# Side-chain changes in a minibinder for a Brevibacillus iron-sulfur protein

The target is 2Fe-2S iron-sulfur cluster binding domain-containing protein 2 from Brevibacillus, or possibly one domain of it. Its site combines a short helix, neighboring loops and nearby strands, mixing nonpolar and charged side chains.

Target sequence: MDQSGCVTVTVVQGEERSHLSVRTGGNLLLAMVRERFPVDFACTTGKCATCRLRMEIPPGSASEPSPTERYRLGADFAAGLRLSCQVYVTGPLTVYLPTSG

Starting binder, 92 residues: QKKRVKFSKRQAQAVYNQFLANLSPEKREKARRLMKEVAEEGPGDDEAWEALRDALIALIDPEKRRPLRLQAEFLVRLLQDVGPEFDFDAPQ

In silico complex, binder last:
Amino acid sequence: MDQSGCVTVTVVQGEERSHLSVRTGGNLLLAMVRERFPVDFACTTGKCATCRLRMEIPPGSASEPSPTERYRLGADFAAGLRLSCQVYVTGPLTVYLPTSG
Amino acid sequence: QKKRVKFSKRQAQAVYNQFLANLSPEKREKARRLMKEVAEEGPGDDEAWEALRDALIALIDPEKRRPLRLQAEFLVRLLQDVGPEFDFDAPQ
């Protein structure tokens, strides 16, 4: 448990759950890359969808999606997907990684 | 805990190319030289990697700095995995 301006992100891989500590306002993809989670990405700018992952984001737990992210996701946004490179964490949330990635 | 990975040269190359494409030619050469120097000295010196990150960010024009700062952080992190095996002279 981290009380120093960090929040906990739950990372789910199949049935495994891991906890990732992210400084408030920190970038989700970068945090996962730093801890060597098996995330895929081809860009870090939101111009592609390679970092797209399913997430459960309680209200206020992440930055609002930019117009670029909304455009790239289209209907996927309503289905609970976000571009992890565009998610800045402000509260607890859950992200789901592919099991056969 | 399980399924933790080391990131690949291909991923590092992609971020490297994206970062350099946003710098002037003069600054690309400086950035390349700095990265080579730190990567060739080997892993395990966190202060050197943090100084590299800060130096790369300082090369970014102020108006572009906010969006490109993230790319510099990714690049430094990925180079720590790849290290001296990275081909800094690959075509841009």

All structures and shifts in binding described here are computed, and none has been checked by measurement. Each variant is built on the best design so far, called the template.

## The N-terminal loop and the helical face

Judged against the starting template, V5R is predicted to weaken binding. The binder's V5 sits in the N-terminal loop, resting on target P38 and sharing a backbone hydrogen bond with target R36. The arginine variant cannot be placed reliably, so a preference for a compact nonpolar residue is only an inference.

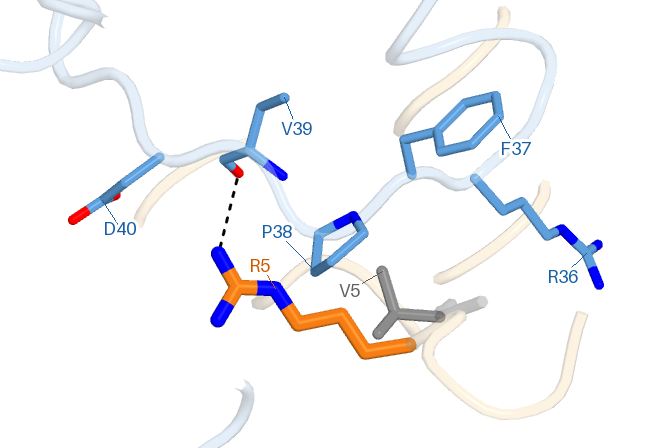
V5R beside target R36, F37 and P38, with the old side chain gray, the new one orange and the target's residues blue. In every panel, a dashed line is a polar contact in that particular model; a bond that most other predictions lack is treated as absent in the text.

With Q18W and L70Y together, predicted affinity goes down. In the template, Q18 on helix 1 hydrogen-bonds to the backbone of target A42, while L70 on helix 4 lies against target N27 and L30. No dependable arrangement emerges for the variant, and neither larger ring can be blamed alone.

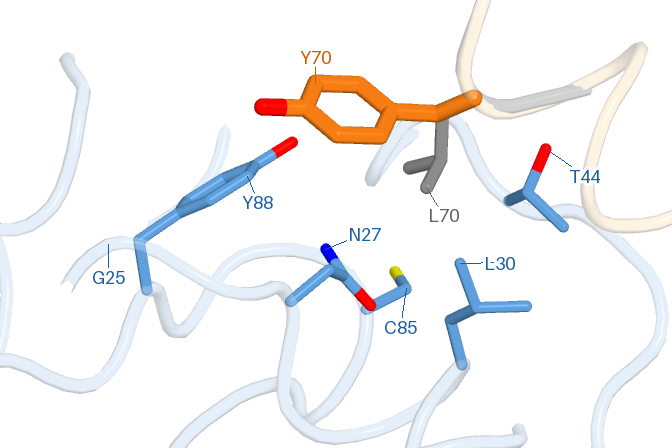
L70Y near target N27, L30 and T44, with the variant laid onto the template's pose.

For E73D, the model expects binding to hold. The shorter acid on helix 4 still touches target L30 but loses the salt bridge to target R34, suggesting that this bridge contributes little.

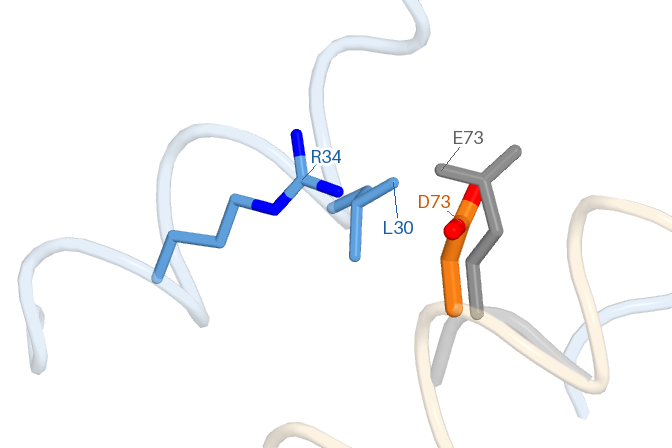
E73D beside target L30 and R34.

F7Y is likely a wash. Either ring at this loop position nestles against target V33, R36 and F41. Tyrosine adds a hydrogen bond to the backbone of target F37 and loses contact with target V39, perhaps an even trade.

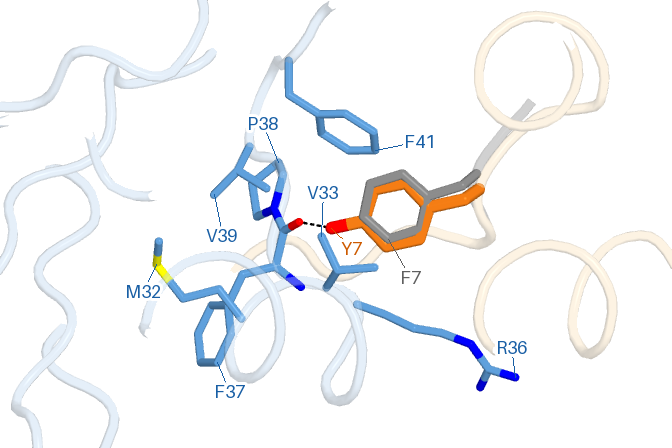
F7Y among target V33, R36, F37, V39 and F41.

## Helix 4 and the target's helix

Compared with the template, K2E plus F74Y leaves predicted binding unchanged. Binder position 2 only grazes the target with either charge. On helix 4, Y74 keeps the phenylalanine's contacts and adds hydrogen bonds to target N27 and the backbone of target L30, while binder L70 loses touch with that leucine. The new bonds may merely repay the cost of taking a hydroxyl out of water.

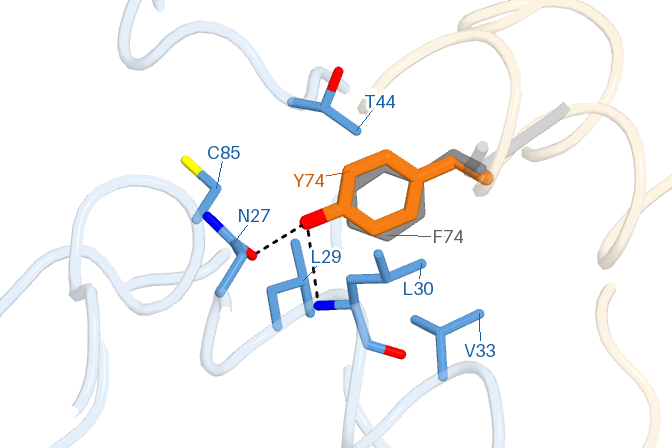
F74Y with target N27, L29, L30, V33 and T44.

Under F74I, computed affinity goes up. Isoleucine keeps target L29, L30 and T44 as neighbors and exchanges target V33 for F41. An aliphatic side chain may fit this largely nonpolar patch better than a flat ring. This variant becomes the template.

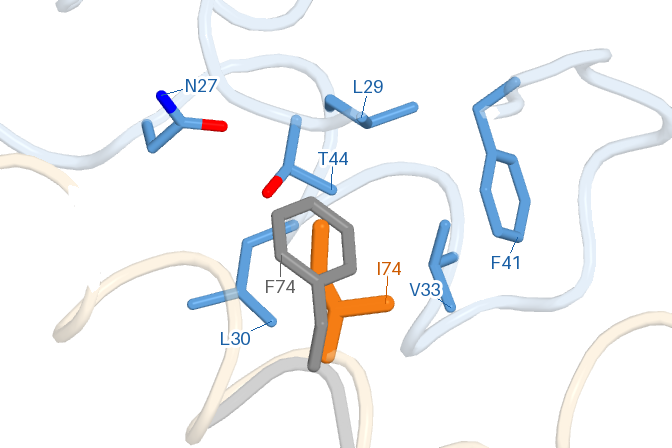
F74I among target L29, L30, V33, F41 and T44.

For L78K, the model expects binding to fall sharply. L78, on helix 4, leans against target F41, and the lysine variant yields no trustworthy placement. A plausible cause is the cost of burying a charge against that nonpolar surface.

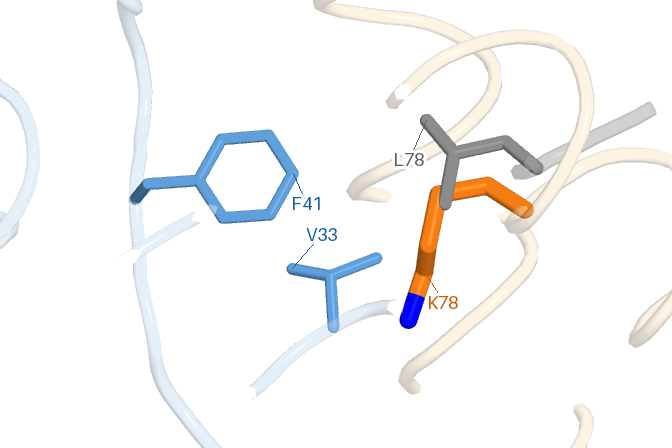
L78K near target V33 and F41.

L70E is a predicted setback. In the current template, L70 touches target N27, T44 and C85. Glutamate instead forms a salt bridge with target R34, and the binder shifts: its R10 pairs with target D40, while its Q18 loses the hydrogen bond to target A42. The new charge pairs apparently do not make up for the lost packing.

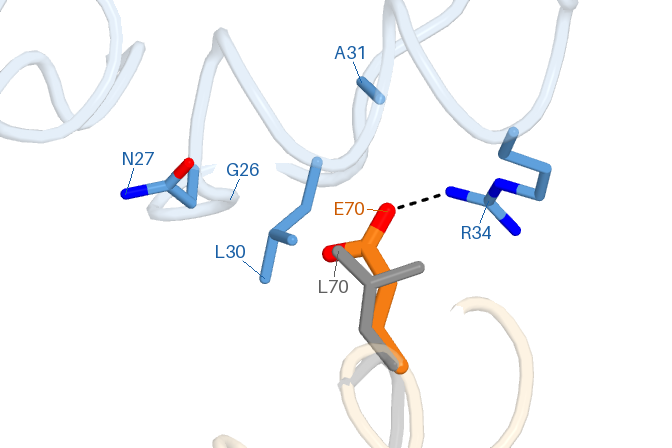
L70E near target N27, L30 and R34, with the old binder laid onto the new pose.

Set against the template, I74M makes no real difference to modelled binding. Methionine keeps target L29, L30 and F41 and trades target T44 for V33, consistent with a patch that accepts more than one aliphatic shape. The template keeps I74.

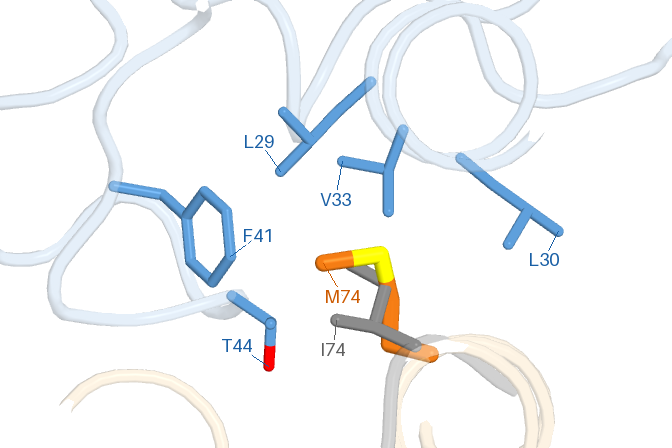
I74M among target L29, L30, V33, F41 and T44.

## The N-terminus and the surface around target F41

With K2P and L78P together, predicted affinity goes up substantially. Where binder K2 made a backbone hydrogen bond to target Q13, proline lies across target Q13, E16, R17, S18 and F37, and binder Q1 gains hydrogen bonds to target E16 and S18. P78 retains the leucine's contact with target F41.

Elsewhere, binder Q11 gains a hydrogen bond to target D40, while binder Q18 and E73 lose their bonds to target A42 and R34, respectively. Proline may steady the N-terminus against the target's strands, but the two changes cannot be credited separately. Both enter the template.

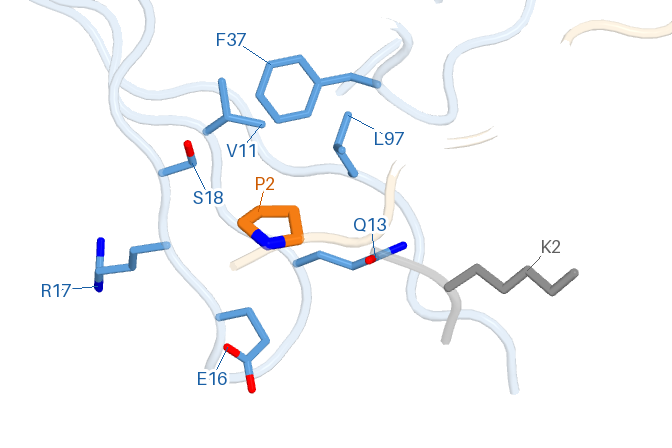
K2P by target Q13, E16, R17, S18 and F37, with the old binder laid onto the new pose.

For F7Y on this template, binding is expected to stay level. The ring keeps target V33, R36 and F41, and the hydrogen bond to the backbone of target F37 appears again without evident benefit.

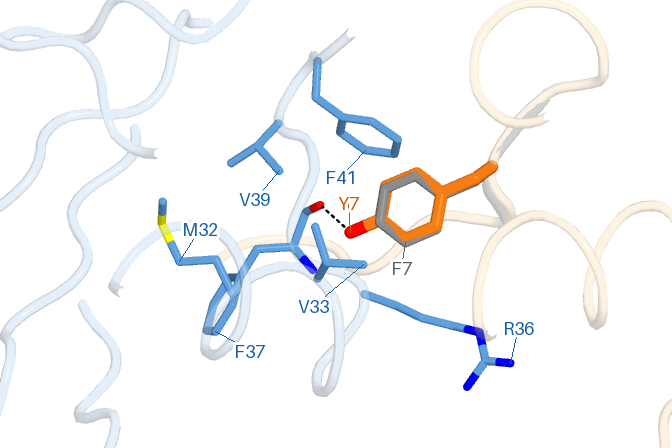
F7Y beside target V33, R36, F37 and F41.

## Helices 1 and 4 across the site

Q11V with R77A is likely a step back. On helix 1, valine still touches target F41 but gives up glutamine's hydrogen bonds to target D40 and the backbone of target V39. On helix 4, alanine reaches only target R36, losing arginine's contacts with target V33 and R34. Either loss could account for the result.

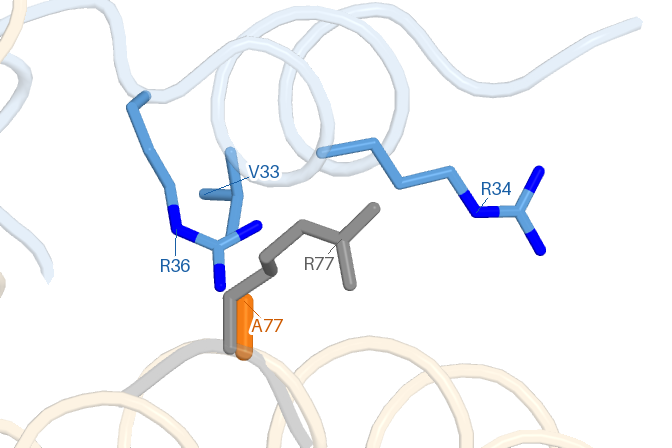
R77A beside target V33, R34 and R36.

Relative to the template, Q18E leaves computed binding about the same. Both side chains rest against target C43, and the added charge finds no partner.

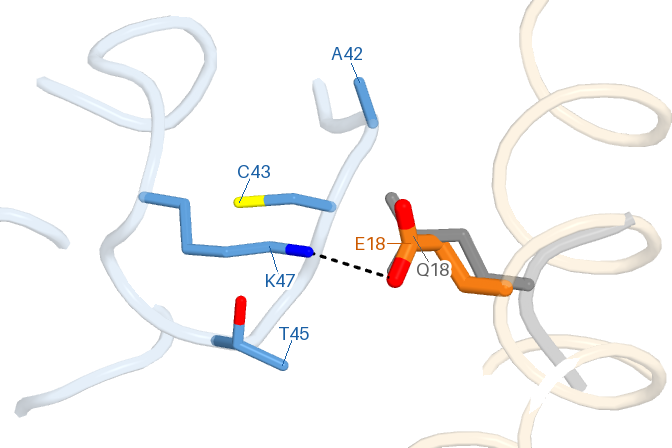
Q18E near target A42, C43, T45 and K47.

Under Q18F, predicted affinity holds steady. The ring touches target A42 as well as C43, while binder V15 picks up target A42 and binder L70 picks up target T44. The contacts do not explain why this extra packing brings no gain.

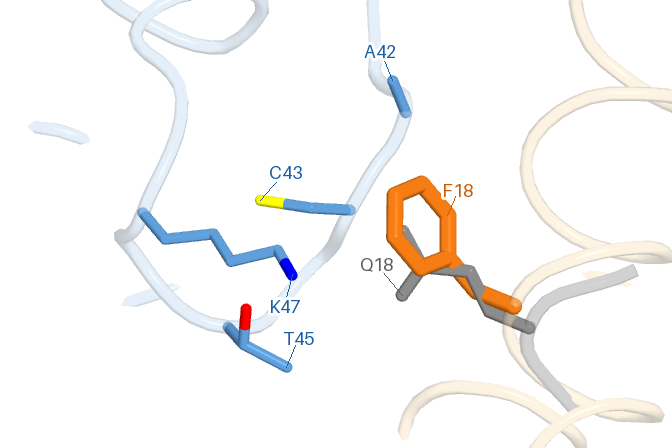
Q18F near target A42, C43, T45 and K47.

For R77I, the model expects binding to rise. Arginine hydrogen-bonds to the backbone of target R34, but also holds a positive charge close to target R34 and R36. Isoleucine gives up that bond while still touching both arginines and target V33, so it probably relieves repulsion without sacrificing packing. Binder V15 and L70 also gain contacts with target A42 and T44, respectively. The change joins the template.

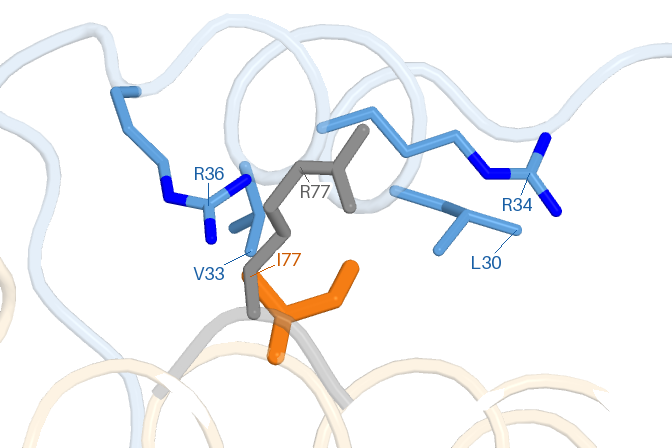
R77I with target L30, V33, R34 and R36.

K3Y with V15W is predicted to be a major setback. Tyrosine loses K3's backbone hydrogen bond to target Q13 and only brushes target E35, R36 and F37, while binder Q1 loses its bonds to target E16 and S18. On helix 1, tryptophan keeps valine's contacts with target F41 and A42 and extends to target C43 and T44. A loosened N-terminus, excess bulk or both could be responsible.

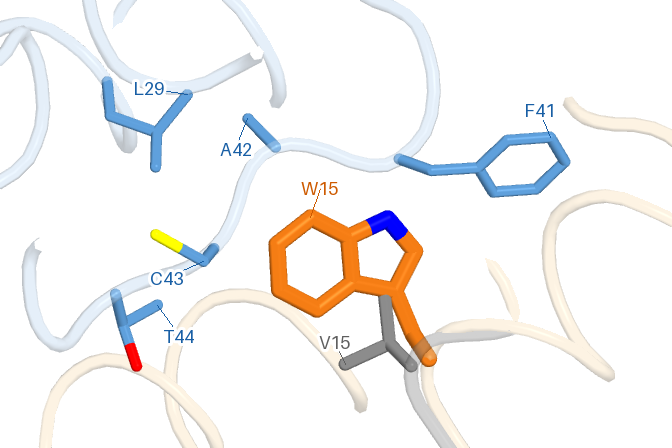
V15W by target F41, A42, C43 and T44, with the old binder laid onto the new pose.

Judged against the template, Q11Y greatly diminishes predicted binding. Tyrosine retains the contact with target F41 and the bond to the backbone of target V39, but loses the hydrogen bond to target D40. Binder R10 also loses its salt bridge to that aspartate, and binder F7 and A14 part from target F41 and A42, respectively. The ring seems to disturb a closely fitted group of residues.

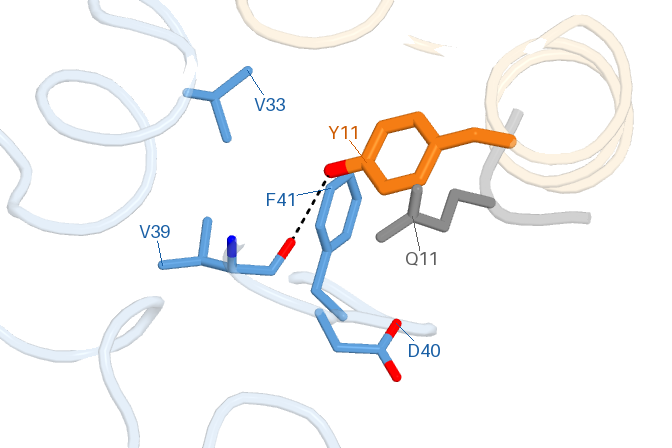
Q11Y among target V33, V39, D40 and F41.

## The whole interface

The best design carries K2P, F74I, R77I and L78P. It is predicted to bind far better than the start, and its interface is modelled with confidence.

Final sequence: QPKRVKFSKRQAQAVYNQFLANLSPEKREKARRLMKEVAEEGPGDDEAWEALRDALIALIDPEKRRPLRLQAEILVIPLQDVGPEFDFDAPQ

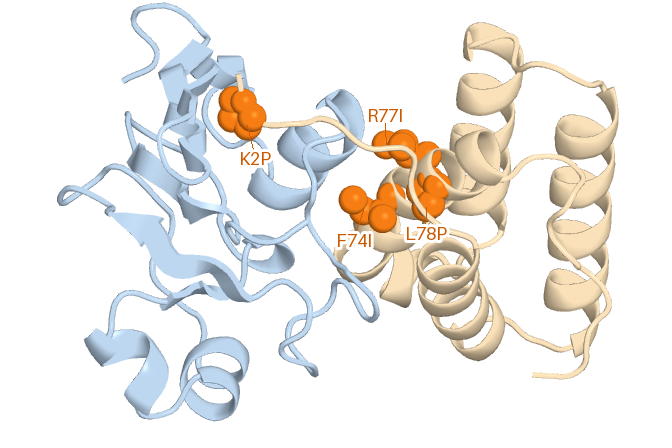
The final complex, with the target pale blue, the binder pale orange and the side chains that differ from the start as orange spheres.

The predictions favor a nonpolar face on helix 4 against target L29, L30, V33 and F41: leucine at binder position 70, isoleucine or methionine at 74, and isoleucine at 77 beside the target's arginines. They also favor prolines at 2 and 78, assessed only as a pair, with the N-terminus lying along the target's strands.

Elsewhere on the binder, they support valine at 5, phenylalanine or tyrosine at 7, and glutamine at 11 to hydrogen-bond with target V39 and D40. Position 18 tolerates glutamate or phenylalanine, and 73 takes either acid.

The predictions argue against the charges tried at binder positions 5, 70 and 78, and against tyrosine at 11. The pairs Q18W with L70Y, Q11V with R77A, and K3Y with V15W are also disfavored. On this surface, an extra hydrogen bond or salt bridge is not enough by itself to promise stronger predicted binding.